# Designing an antibody Fv against a DUF503 protein

The target is a bacterial DUF503 domain-containing protein. Its binding site combines a helical face, rich in charged side chains, with a neighbouring strand that carries both hydrophobic and acidic residues.

Target sequence: MTAVGLLTVDLQIPGSRSLKSKRKVVKSIVARLRQRFNVAVAEVDYLDKWQRCLIGVSAVSNDARHVDSQLRKALDSIEGMGLAVILDFEIEIL

Starting design: VH: QVQLQQSGPDVVRPGVSVKISCKGSGYWDEVPSIHWVKQSHAKSLEWIGVIFLQVDAAKYNQKFKGKAAITVDKSSSTAYLELARLTSEDSAIYYCASYTSVYTLRYWGQGTSVTVSS VL: DIVLTQSPATLSVTPGDSVSLSCRASQTISLRLHWYQQKSHESPRLLIKYLDELESGIPSRFSGSGSGTDFTLSINSVETEDFGMYFCQQARSILGTFGAGTKLELK

Binder residues carry the label VH or VL, and unlabelled residues belong to the target. Numbering runs sequentially along each chain. The helical face presents R65, D68, R72, L75, D76 and E79, while the strand spans V85 to I93.

All structures and binding outcomes here are computed predictions, not experimental measurements. Each variant is built on and compared with the baseline, the best design so far.

## VL R32F

Problem: Suppose someone swaps in VL R32F. Is that an upgrade for binding?

Solution: Yes, a predicted upgrade. In CDR-L1, arginine forms a salt bridge with D68 and rests against I91. Phenylalanine gives up the bridge but reaches R72, L75 and F89 as well as I91, and VL L31 gains a backbone hydrogen bond to D68.

Covering this largely hydrophobic patch between helix and strand seems to outweigh the losses, which include the VL S30 contact with I93 and the VL R92 salt bridge with E92. The variant becomes the baseline.

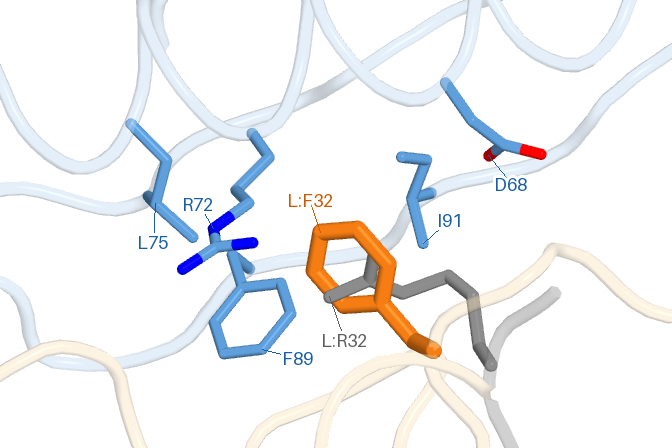
VL R32F, with the old side chain gray, the new one orange, and target D68, R72, L75, F89 and I91 blue. Only one of the repeated predictions is pictured each time, with dashes for its possible hydrogen bonds; some don't hold up in repeat predictions, and the text doesn't count them.

## VL R92V

Problem: Can I order VL R92V without worrying about losing binding?

Solution: Yes, binding is predicted to improve. In the baseline, this CDR-L3 arginine has no salt bridge, only a backbone-to-backbone hydrogen bond with I91 and a further bond to that backbone. Valine keeps the backbone pairing and packs against I91. A compact, beta-branched residue probably suits this strand-like arrangement. The mutation is carried forward.

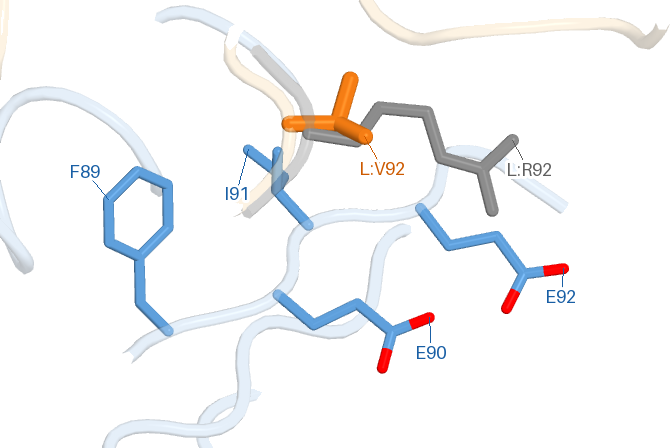
VL R92V beside target F89, E90, I91 and E92.

## VL L51V

Problem: Is VL L51V affinity-enhancing, affinity-reducing or affinity-neutral?

Solution: Affinity-reducing, by prediction. The CDR-L2 leucine only grazes R65, and the shorter valine has no consistent target contact. Although VL S30 gains a hydrogen bond to D68, it leaves I91, while VL L31 loses its backbone bond to D68 and VL F32 leaves L75. Leucine may therefore help position CDR-L1. The baseline stays.

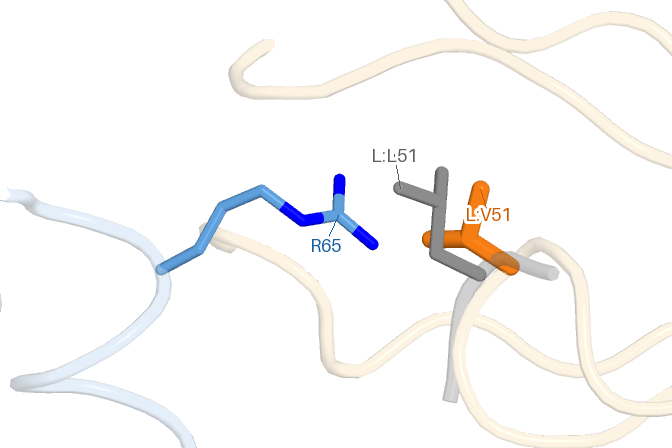
VL L51V with target R65.

## VH V102K

Problem: Briefly, what does VH V102K do to binding?

Solution: It impairs predicted binding. In CDR-H3, valine lies against D76, and lysine replaces that packing with a salt bridge. VH Y103 gains contact with E79, but CDR-L1 shows the same gain and losses as with VL L51V. The bridge may not repay those losses and the cost of restraining and desolvating a lysine. Valine is retained.

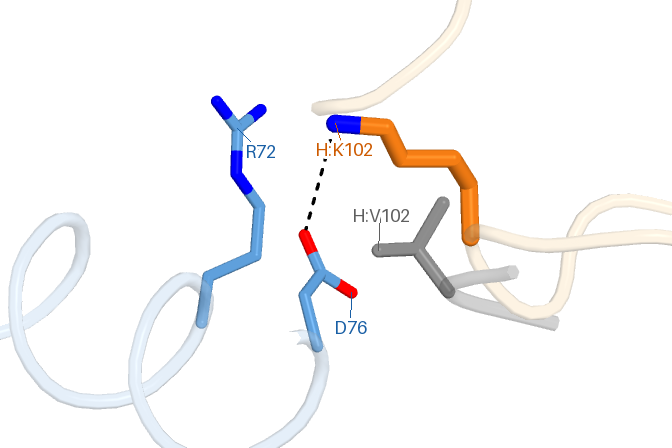
VH V102K near target R72 and D76.

## VL L31S/I94L

Problem: Would VL L31S/I94L bind the target any differently from the baseline?

Solution: Yes, it is predicted to bind more strongly. In CDR-L1, serine keeps leucine's contact with R65 and backbone bond to D68, and trades packing on D68 for another hydrogen bond. VL S30 also bonds to D68 but leaves I91, and VL F32 loses L75 and F89. In CDR-L3, the new leucine still lies against D88 and F89, without isoleucine's backbone bond to D88.

Hydroxyl groups plausibly suit the D68 carboxylate, but neither mutation is tested alone, so neither can claim the gain. Both enter the baseline.

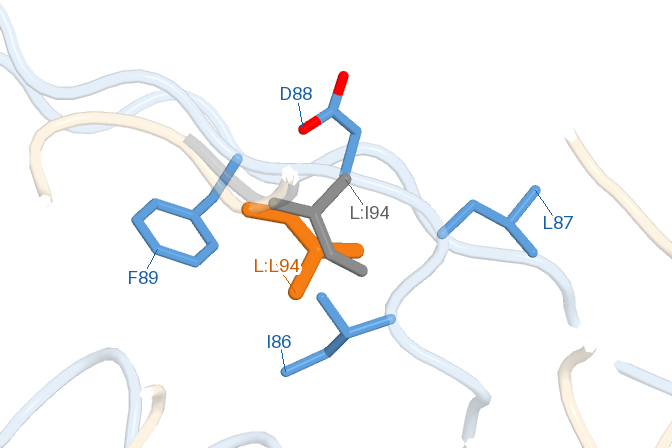
VL I94L beside target I86, L87, D88 and F89.

## VH P32S

Problem: Suppose someone swaps in VH P32S. Is that an upgrade for binding?

Solution: No, the prediction is more of a wash. Proline and serine alike just brush E79 from CDR-H1, suggesting that a small neutral replacement is tolerated at this edge of the interface. The baseline keeps proline.

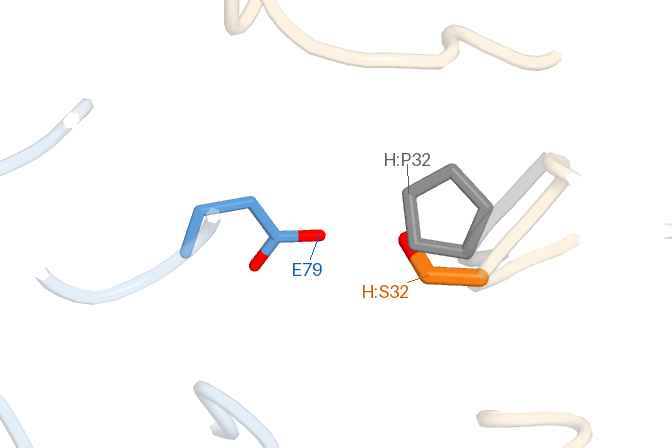
VH P32S with target E79.

## VL T28V/S30F

Problem: Can I order VL T28V/S30F without worrying about losing binding?

Solution: No, binding is expected to drop. Both mutations lie in CDR-L1. Valine, like threonine, hardly reaches I93. Phenylalanine keeps serine's contact with I93 and adds A64, but forfeits the hydrogen bond to D68, and VL S31 loses contact with R65. The ring may crowd the loop, though the two mutations' effects cannot be separated. Neither is kept.

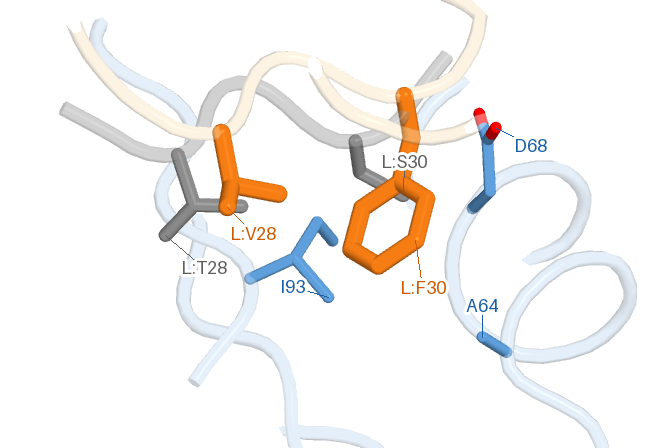
VL T28V/S30F near target A64, D68 and I93.

## VL Y50S/S93R

Problem: Is VL Y50S/S93R affinity-enhancing, affinity-reducing or affinity-neutral?

Solution: Affinity-reducing, as modelled. In CDR-L2, serine still meets R72, though it offers less surface than tyrosine. In CDR-L3, arginine lies against E90, whereas the old serine only skims F89. Contacts disappear between VH V55 and V85, VL S30 and I93, and VL S31 and R65. Either mutation could be responsible, and the baseline is unchanged.

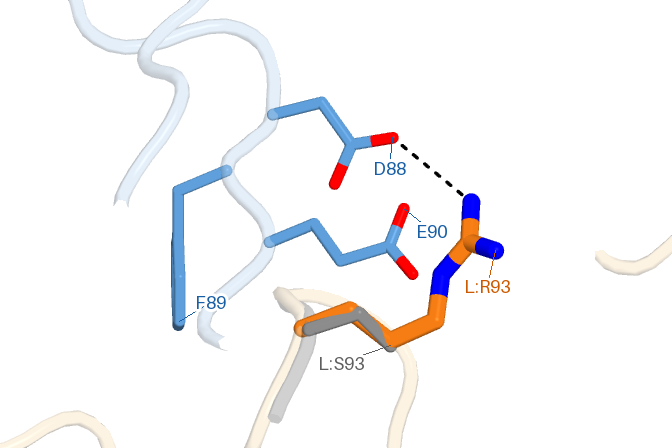
VL S93R beside target D88, F89 and E90.

## VH P32D

Problem: Briefly, what does VH P32D do to binding?

Solution: It severely impairs predicted binding. The CDR-H1 proline sits at the fringe of E79, but with aspartate the complex cannot be placed reliably, so the new contacts are unknown. Since serine is tolerated here, repulsion from E79 is a likelier cause than the loss of proline. The variant is set aside.

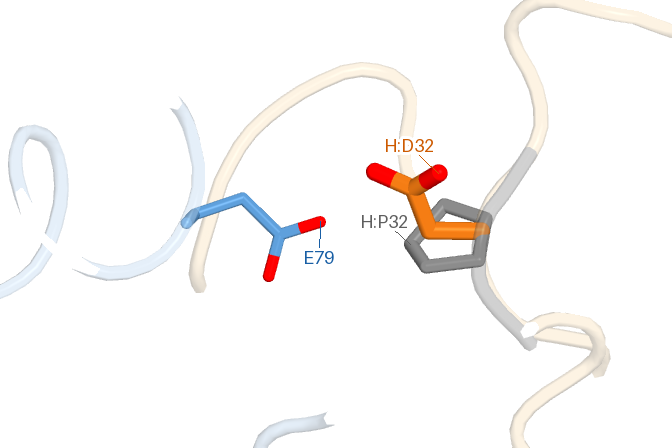
VH P32D laid onto the baseline's pose, with target E79.

## VH F52Y

Problem: Would VH F52Y bind the target any differently from the baseline?

Solution: Yes, far more weakly in the prediction. The CDR-H2 phenylalanine rests on hydrophobic V85 and L87. Tyrosine keeps V85 but exchanges L87 for packing and a hydrogen bond with E79, while VH V55 loses V85. Accommodating the hydroxyl appears to disturb nonpolar packing that is worth more than the new bond. Phenylalanine stays.

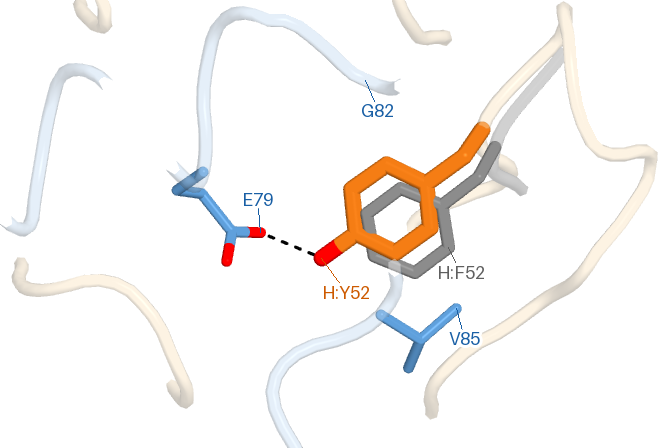
VH F52Y with target E79, G82 and V85, the old binder laid onto the new pose.

## VL F32Q

Problem: Suppose someone swaps in VL F32Q. Is that an upgrade for binding?

Solution: No, a predicted downgrade. In the current baseline, this CDR-L1 ring touches D68, R72 and I91. Glutamine retains only I91, while VL S30 leaves I93 and VL V92 stops packing against I91. A flexible polar chain probably fills the space less well than a broad ring. The baseline stands.

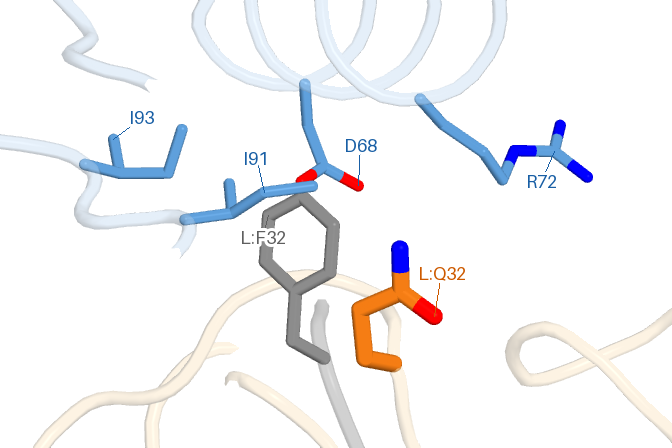
VL F32Q among target D68, R72, I91 and I93.

## VL Y50R

Problem: Can I order VL Y50R without worrying about losing binding?

Solution: No, binding is predicted to drop sharply. The CDR-L2 tyrosine lies against R72. Arginine does too, and forms a salt bridge with D76, but it brings its positive charge close to that of R72.

Contacts also shift elsewhere. VH V102, VL S30 and VL F32 gain E79, I91 and L75 respectively, while VH F52 and VH V55 lose V85 and VL S30 loses its bond to D68. Repulsion and rearrangement probably outweigh the bridge. Tyrosine is retained.

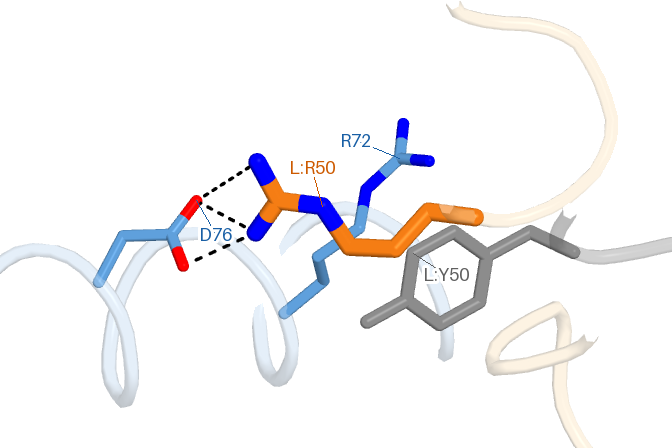
VL Y50R near target R72 and D76.

## VL F32N

Problem: Is VL F32N affinity-enhancing, affinity-reducing or affinity-neutral?

Solution: Strongly affinity-reducing, by prediction. Asparagine hydrogen-bonds to D68 but loses the ring's packing against D68, R72 and I91. In the same loop, VL S30 loses D68 and I93, and VL S31 loses its backbone bond to D68. Taken with arginine and glutamine, this suggests that the position needs nonpolar bulk more than a polar partner for D68. Phenylalanine remains.

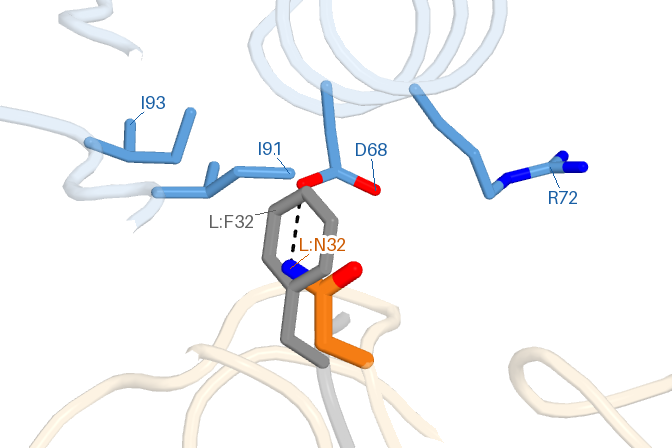
VL F32N among target D68, R72, I91 and I93.

## VL L51F

Problem: Briefly, what does VL L51F do to binding?

Solution: It impairs predicted binding. Like leucine, phenylalanine only grazes R65 from CDR-L2, and the one loss is the VL S31 contact with R65. The contacts explain little, but with smaller valine also faring worse, leucine's shape may best support the neighbouring loop. Leucine stays.

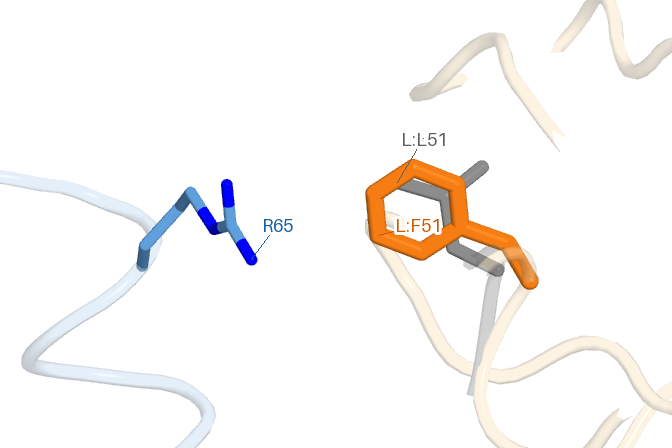
VL L51F with target R65.

## VL S30G

Problem: Would VL S30G bind the target any differently from the baseline?

Solution: Yes, more strongly in the prediction. The CDR-L1 serine hydrogen-bonds to D68 and lies against I93, whereas glycine scarcely meets either. These contacts do not explain the gain, although glycine's backbone freedom might let the loop settle more comfortably. The mutation joins the baseline.

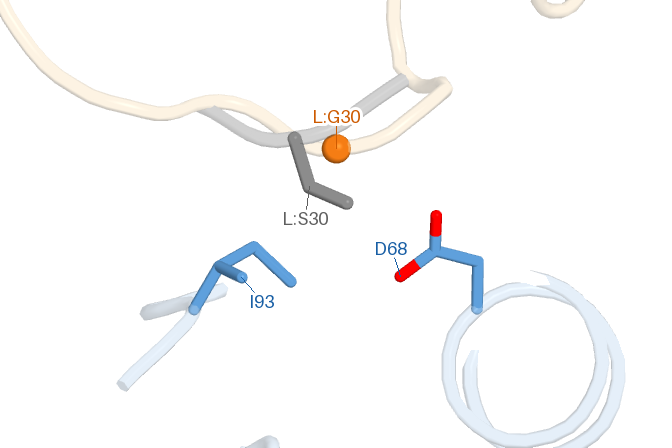
VL S30G near target D68 and I93.

## VL V92F

Problem: Suppose someone swaps in VL V92F. Is that an upgrade for binding?

Solution: No, a large predicted downgrade. The CDR-L3 valine packs against I91 and pairs with its backbone. Phenylalanine yields no dependable model of the complex, so any explanation is tentative, but a rigid ring may obstruct the backbone pairing that both valine and flexible arginine allow. Valine is kept.

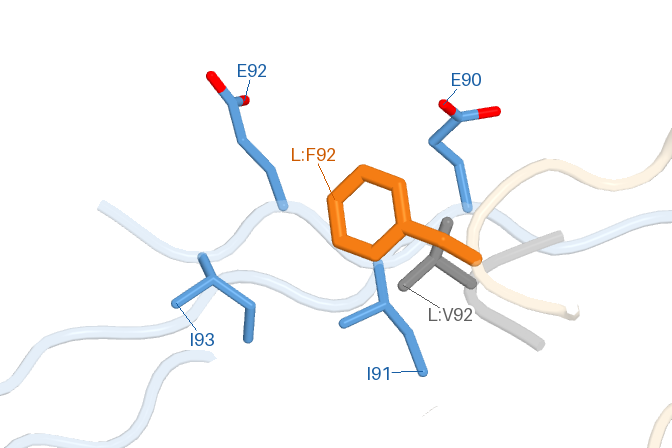
VL V92F laid onto the baseline's pose, with target E90, I91, E92 and I93.

## The final design: VL S30G/L31S/R32F/R92V/I94L

The best design overall is predicted to bind far better than the start, and its interface is modelled with confidence.

Final sequence: VH: QVQLQQSGPDVVRPGVSVKISCKGSGYWDEVPSIHWVKQSHAKSLEWIGVIFLQVDAAKYNQKFKGKAAITVDKSSSTAYLELARLTSEDSAIYYCASYTSVYTLRYWGQGTSVTVSS VL: DIVLTQSPATLSVTPGDSVSLSCRASQTIGSFLHWYQQKSHESPRLLIKYLDELESGIPSRFSGSGSGTDFTLSINSVETEDFGMYFCQQAVSLLGTFGAGTKLELK

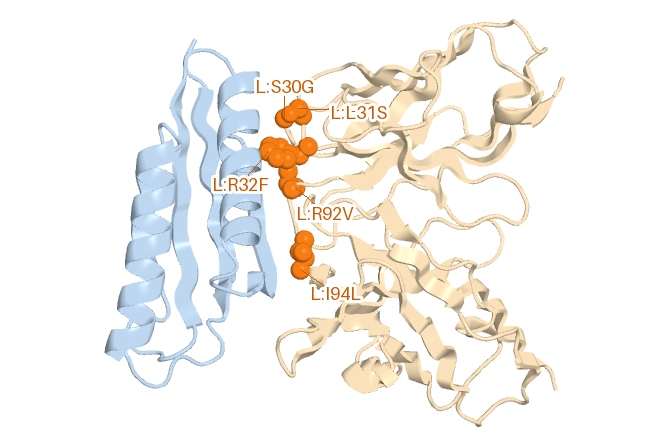
The final complex, with the target pale blue, the binder pale orange and side chains that differ from the start as orange spheres.

## What this target wants from a binder

Along the strand, the predictions favor well-fitted hydrophobic side chains. Aromatic VL F32 covers I91 and I93, compact VL V92 pairs with I91, and VL L94 meets D88 and F89. VH F52 lies on L87, VH Q54 and VH V55 meet V85, and VH Y103 spans helix and strand while hydrogen-bonding to E79. VH K59 adds a salt bridge with D88.

Along the helix, they favor small residues at VL G30 and VL S31, the latter bonding to D68, with VL Y50 against R72 and VL L51 beside R65. Acidic VL D52 and VL E53 pair with R65 and R72, though no variant tests them.

The predictions argue against like charges near E79 or R72, polar replacements for VL F32, a hydroxyl on VH F52, a ring in place of VL V92, and resizing VL L51. A new hydrogen bond or salt bridge often fails to pay here when it displaces existing packing.